# Nanobody variants against a Brevibacillus OsmC-like protein

Target, the OsmC-like protein from Brevibacillus: MQFTQMNQNLQTTLPYGNLTISSDRQQGFKPIDLLVSAIAGCSQIVFTRILEKKRISYNSLTLHVDAVQSENAPNPLTKISLIYTITGSDLVQEKLDKALRLVPPNCTIIQSLHPNTEVVEQVIISKA

Starting nanobody, numbered sequentially along its chain: EVQLLESGGGLVQPGGSLRLSCAASGFTFKEYFMSWVRQAPGKGPEWVSGIMFKAGNTYYADSVKGRFTISRDNSKNTLYLQMNSLRAEDTAVYYCAKDGGKKSAGQGSFYRGQGTLVTVSS

A model of the two together, with the target as the first chain:
Amino acid sequence: MQFTQMNQNLQTTLPYGNLTISSDRQQGFKPIDLLVSAIAGCSQIVFTRILEKKRISYNSLTLHVDAVQSENAPNPLTKISLIYTITGSDLVQEKLDKALRLVPPNCTIIQSLHPNTEVVEQVIISKA
Amino acid sequence: EVQLLESGGGLVQPGGSLRLSCAASGFTFKEYFMSWVRQAPGKGPEWVSGIMFKAGNTYYADSVKGRFTISRDNSKNTLYLQMNSLRAEDTAVYYCAKDGGKKSAGQGSFYRGQGTLVTVSS
Repeated sequence: MQFTQMNQNLQTTLPYGNLTISSDRQQGFKPIDLLVSAIAGCSQIVFTRILEKKRISYNSLTLHVDAVQSENAPNPLTKISLIYTITGSDLVQEKLDKALRLVPPNCTIIQSLHPNTEVVEQVIISKA
Repeated sequence: EVQLLESGGGLVQPGGSLRLSCAASGFTFKEYFMSWVRQAPGKGPEWVSGIMFKAGNTYYADSVKGRFTISRDNSKNTLYLQMNSLRAEDTAVYYCAKDGGKKSAGQGSFYRGQGTLVTVSS
């Protein structure tokens, strides 16, 4: 991959599209937001593959994420909490929890984080 | 050392209300997803409600939705559960629960306190 600096921002073309990275959210994506998005995406990919293998059907899946950075410079990510809300018929909480417990050890991005970074995942069954 | 101290349980008639409190210490409360879990006599634990720490999103089991309200005061390290329109099936020991931290997942990974008994009876 090749990245080019333009107006203090970093630009590249990835297979899916163009990416602009900036310290200013009005000019591009902040690095921390990309890191959080990568963690959320990796978790969702792994979770949905496990749900498929276990033949657990669902209608919708929503993910809410809160993240904590240290107050000490350079302000690394110290905690991320991922809360899934899932809808569907015949969902069983115990089966969902068992599936979700397999996500952190099988998620490349979560396993690439510092060992002390807390990553906590929950799944909540919701009805329409 | 993580400490979670529940209070506010008691005996109440059906249709009544109670407010549970949980005093938290030994961890940075404002950085944790917090939950209430209950256990009725002879049954397994049941997750009741949860609350996120920044966005403040709240989550409820279907059995309590519309009747219970979870809240938190991060300045006082306190979690609350307002329980209205109580029913006999709400009778249980109610536990304040902290997420498990580290790299953990699922409702069974919570750290919980000693609990407070809620009895709903005529």

All structures here, and all verdicts on whether a mutation strengthens, weakens or maintains binding, are computed rather than measured.

## Variant 1

Q: In the starting binder, CDR1 Tyr32 touches target Lys79 and hydrogen-bonds to Glu118, while CDR2 Lys54 bonds to target Asp66 and Ala67. What do Y32E and K54N do together?

A: The variant underperforms in silico, leaving the start as the incumbent. No reliable pose emerges. Glutamate might repel target Glu118, but either mutation could be responsible.

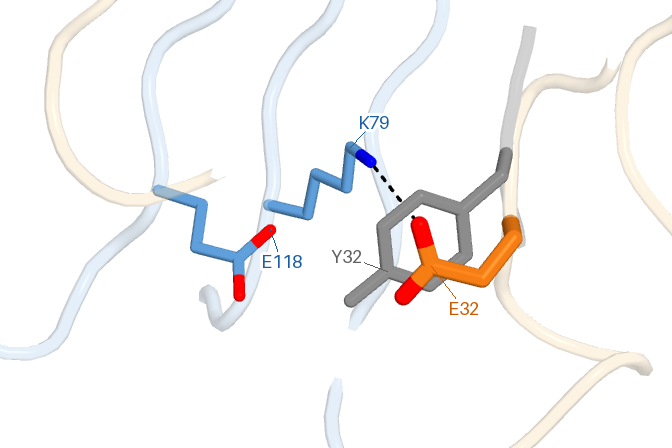
Y32E beside target Lys79 and Glu118, with the old side chain gray, the new one orange and target residues blue. Dashes in these pictures mark polar contacts in a single prediction; a bond that most other predictions lack is treated as absent in the text.

## Variant 2

Q: CDR2 Phe53 rests against target Asp66, Val68 and Ser81, its backbone bonding to Asp66. How does F53W fare?

A: It is predicted to destabilize the complex greatly. The pose is uncertain, but tryptophan may be too bulky here.

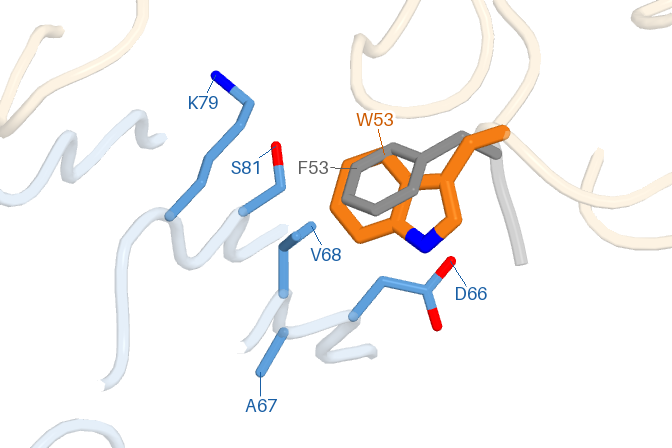
F53W, laid onto the earlier pose, near target Asp66, Val68 and Ser81.

## Variant 3

Q: CDR3 Lys103 touches target Ile110 and Val119 and hydrogen-bonds to the backbone of His114, Pro115 and Thr117. What follows from K103R?

A: It outperforms the incumbent in silico and is carried forward. Arginine retains the contacts with target His114, Thr117 and Val119. Its broad guanidinium group may suit these backbone carbonyls, although the contacts alone do not explain the gain.

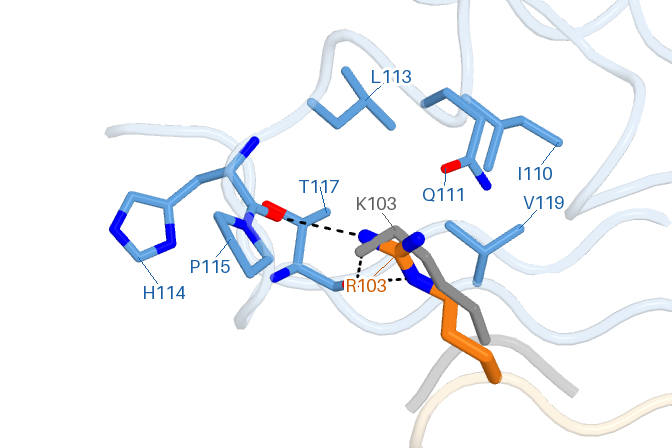
K103R among target Ile110, His114, Pro115, Thr117 and Val119.

## Variant 4

Q: Binder Phe53 still meets target Asp66, Val68 and Ser81. What does F53W do with K103R in place?

A: Again it underperforms badly in silico, without a dependable pose. The repeat suggests a local problem with the larger ring.

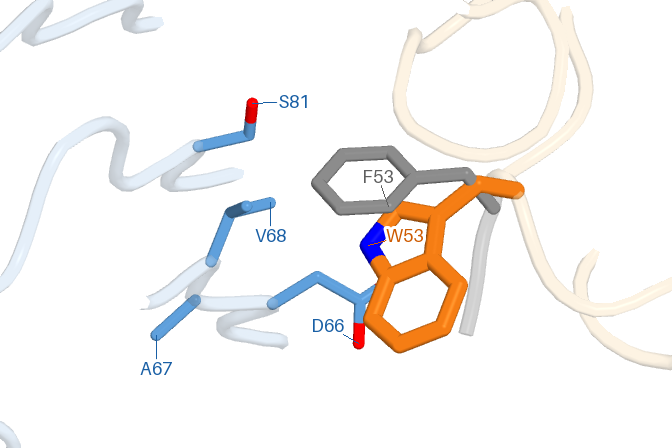
F53W near target Asp66, Ala67, Val68 and Ser81.

## Variant 5

Q: CDR1 Glu31 leans on target Val68, and CDR2 Met52 lies across target His64, Val65, Asp66, Ser81 and Ile83. What about E31D with M52F?

A: Strong destabilization is predicted, and the binder cannot be placed reliably. A rigid ring may fit less well than flexible methionine, but the shortened acid could also contribute.

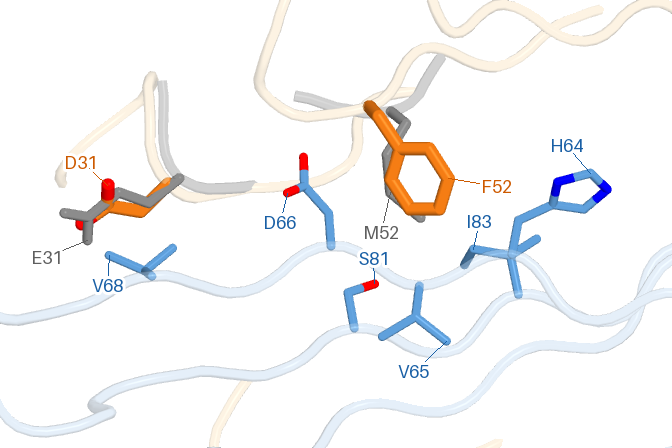
M52F and E31D with target His64, Asp66, Val68 and Ile83.

## Variant 6

Q: In CDR3, Arg103 engages target His114, Thr117 and Val119, and Phe110 touches target Gln122. How do R103I and F110H compare?

A: Together they underperform the incumbent in silico. Binder Ile103 touches target Pro104 instead, and binder His110 has no stable partner. Isoleucine's side chain cannot hydrogen-bond, which probably matters, though the lost ring contact may too.

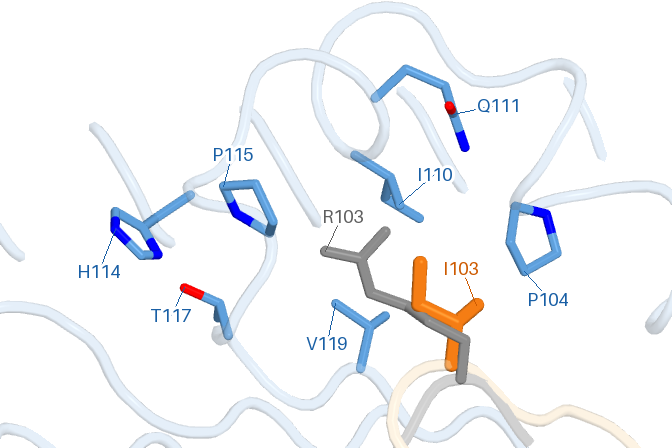
R103I with target Pro104, His114, Thr117 and Val119.

## Variant 7

Q: CDR3 Ser104 pairs backbone to backbone with target Val119 and Glu121. What is the effect of S104Y?

A: It is predicted to destabilize the complex. The pairing survives and new bonds form elsewhere, but binder Met52 loses target Ser81, and binder Gly106 loses target Gln122. Tyrosine's bulk may disturb the fit; the contacts give no clear cause.

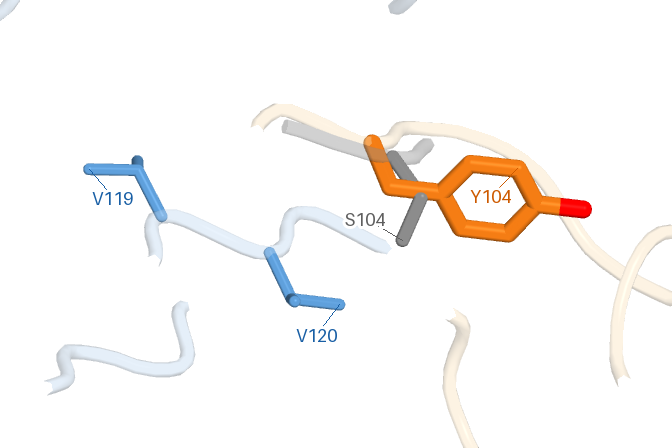
S104Y beside target Val119 and Val120.

## Variant 8

Q: In CDR2, Ala55 bonds through its backbone to target Asp66, while Asn57 touches and hydrogen-bonds to target His64. What comes of A55S with N57I?

A: This variant far outperforms the incumbent in silico, and both mutations are kept. Binder Ser55 adds a side-chain hydrogen bond to target Asp66, while binder Ile57 rests on target His64 without bonding. A hydroxyl suits a carboxylate, and isoleucine may cover the histidine ring well, but their contributions cannot be separated.

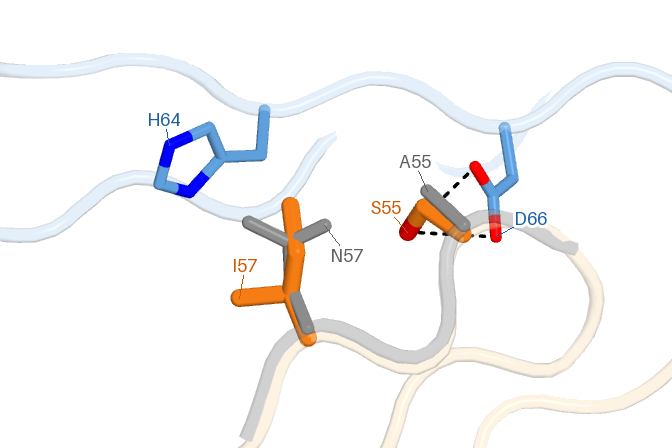
A55S and N57I next to target His64 and Asp66.

## Variant 9

Q: Binder Glu31 touches target Val68, its backbone bonding to Lys79. CDR3 Lys102 pairs with the backbone of target Val119. How do E31D and K102L fare?

A: They underperform in silico. The binder shifts: its Asp31 keeps only target Val68, its Leu102 merely grazes target Arg101, and its Arg103 loses the bonds to target His114 and Thr117. A loosened CDR3 is a plausible cause, though neither mutation is tested alone.

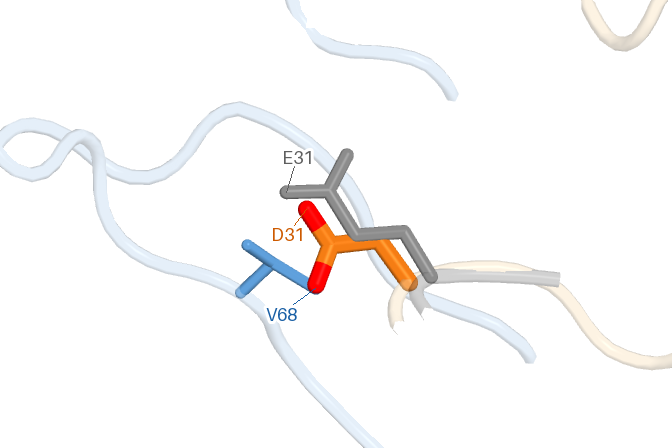
E31D beside target Val68.

## Variant 10

Q: CDR3 Gly101 only brushes target Lys79, Glu118 and Val120. What happens with G101F?

A: The prediction is a sharply destabilized complex. The pose moves, the ring skims target Gln122, and binder Lys102 and Arg103 lose bonds to target Val119 and His114, respectively. Glycine's small size or flexibility probably lets the loop lie along the target strand.

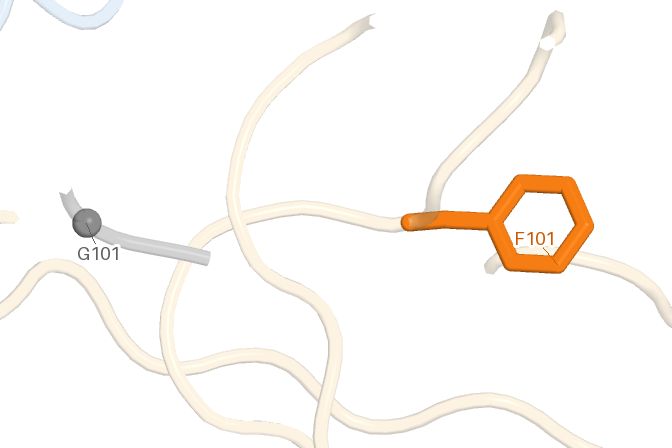
G101F, with the old binder laid onto the new pose and no target residue close enough to draw.

## Variant 11

Q: Binder Lys54 lies against target Asp66 and bonds to it, while binder Ser104 pairs with target Val119 and Glu121. What do K54G and S104Y yield?

A: In silico, the pair underperforms. Both positions keep their backbone bonds, but glycine gives up the packing against target Asp66, and binder Phe53 loses its bond there. S104Y already lost alone, so the cost of K54G is unclear.

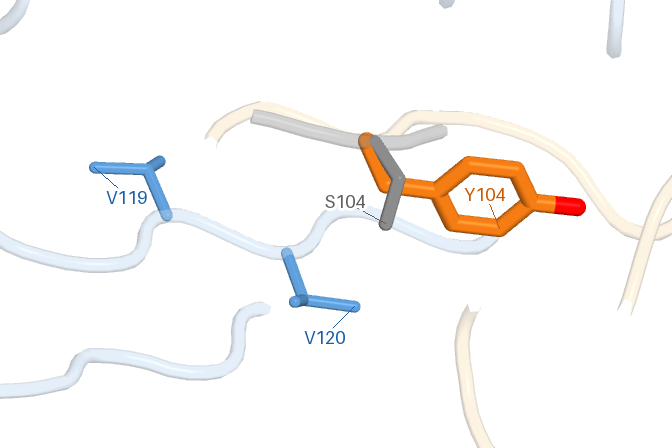
S104Y near target Val119 and Val120.

## Variant 12

Q: In the incumbent, Tyr32 makes only glancing contact with target Lys79 and Glu118. How does Y32N compare?

A: It is predicted to stabilize the complex and becomes the incumbent. Binder Asn32 hydrogen-bonds to target Lys79. A short, neutral amide plausibly suits that lysine without adding negative charge beside target Glu118, as Y32E would.

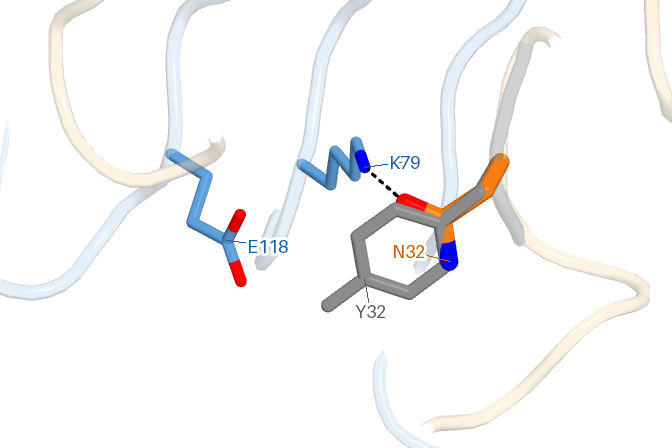
Y32N beside target Lys79 and Glu118.

## Variant 13

Q: Binder Met52 covers target Val65, Asp66, Ser81 and Ile83, and binder Gly101 grazes target Glu118 and Val120. What about M52L with G101K?

A: The variant underperforms by a wide margin in silico. Leucine keeps only target Asp66 and Ile83, and lysine finds no lasting partner. Leucine's shorter reach and the loss of glycine could both contribute.

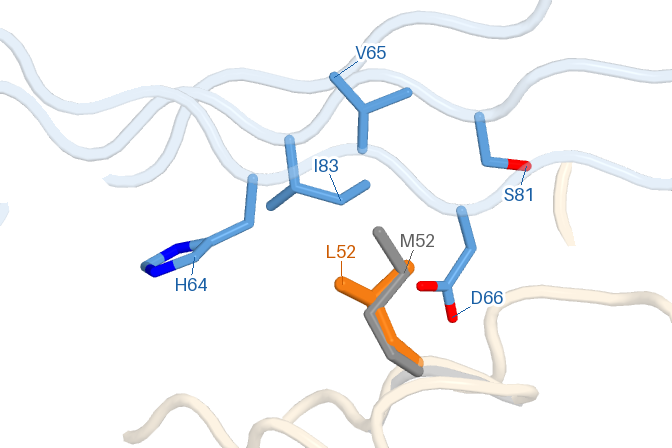
M52L with target Val65, Asp66, Ser81 and Ile83.

## Variant 14

Q: With binder Met52 on that same patch, what does M52F do alone?

A: It is predicted to destabilize the complex. Phenylalanine retains methionine's partners and adds target His64, so the contacts do not explain the result. A flexible, unbranched chain may simply follow this surface better.

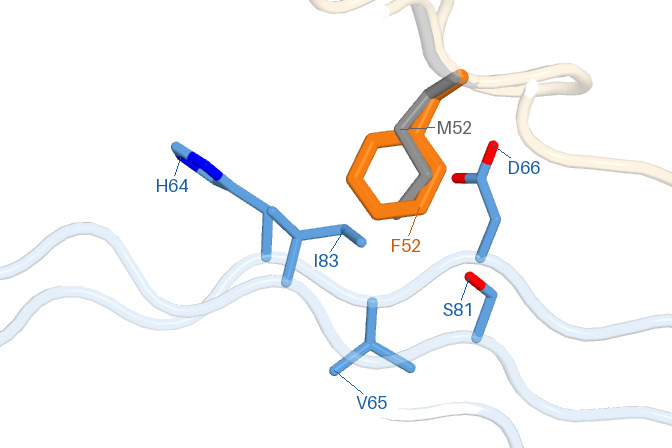
M52F with target His64, Val65, Asp66, Ser81 and Ile83.

## Variant 15

Q: The backbone of binder Lys102 bonds to target Glu118 and Val119, and CDR3 Gln107 meets Gln93 and Asp97 on a target helix. What results from K102H and Q107D?

A: They underperform severely in silico. In a shifted pose, binder His102 has no consistent contact, and binder Asp107 sits near target Glu118. Charge repulsion and lost backbone pairing are both plausible causes.

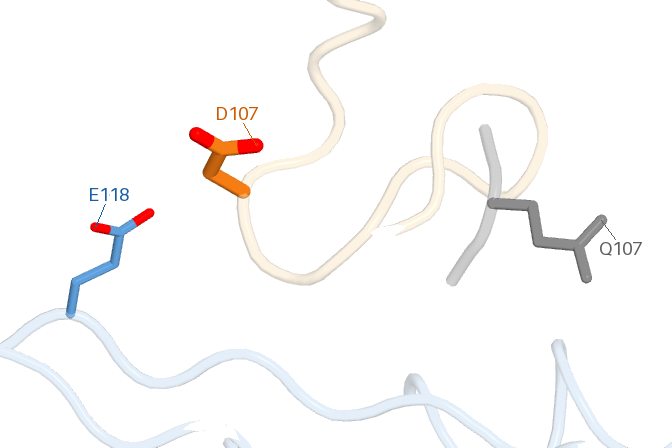
Q107D near target Glu118, with the old binder laid onto the new pose.

## What the predictions favor

The best design carries Y32N, A55S, N57I and K103R, and far outperforms the start in silico: EVQLLESGGGLVQPGGSLRLSCAASGFTFKENFMSWVRQAPGKGPEWVSGIMFKSGITYYADSVKGRFTISRDNSKNTLYLQMNSLRAEDTAVYYCAKDGGKRSAGQGSFYRGQGTLVTVSS

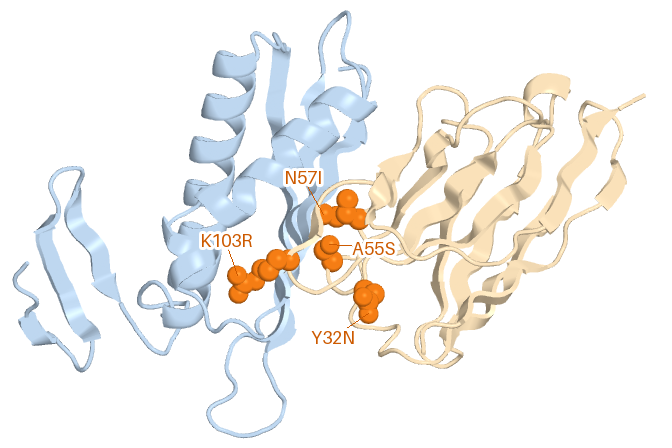
The final complex, with the target pale blue, the binder pale orange and side chains that differ from the start as orange spheres.

In CDR3, the predictions favor backbone pairing from Lys102, Ser104 and Gly106 to target Val119 and Glu121. They prefer small residues at binder positions 101 and 104, and arginine at 103 to reach the backbone of target His114 and Thr117.

In CDR2, they favor flexible Met52 and moderately sized Phe53 on the target's strands, plus the combination of a hydroxyl at 55 for target Asp66 and a hydrophobic side chain at 57 for target His64. Target Lys79 is served by neutral Asn32 and a salt bridge from Asp99, both on the binder.

They disfavor tryptophan at binder position 53 and the aromatic replacements tried at 52, 101 and 104. Paired mutations also suggest, less firmly, avoiding new acids near target Glu118 and a nonpolar side chain at binder position 103.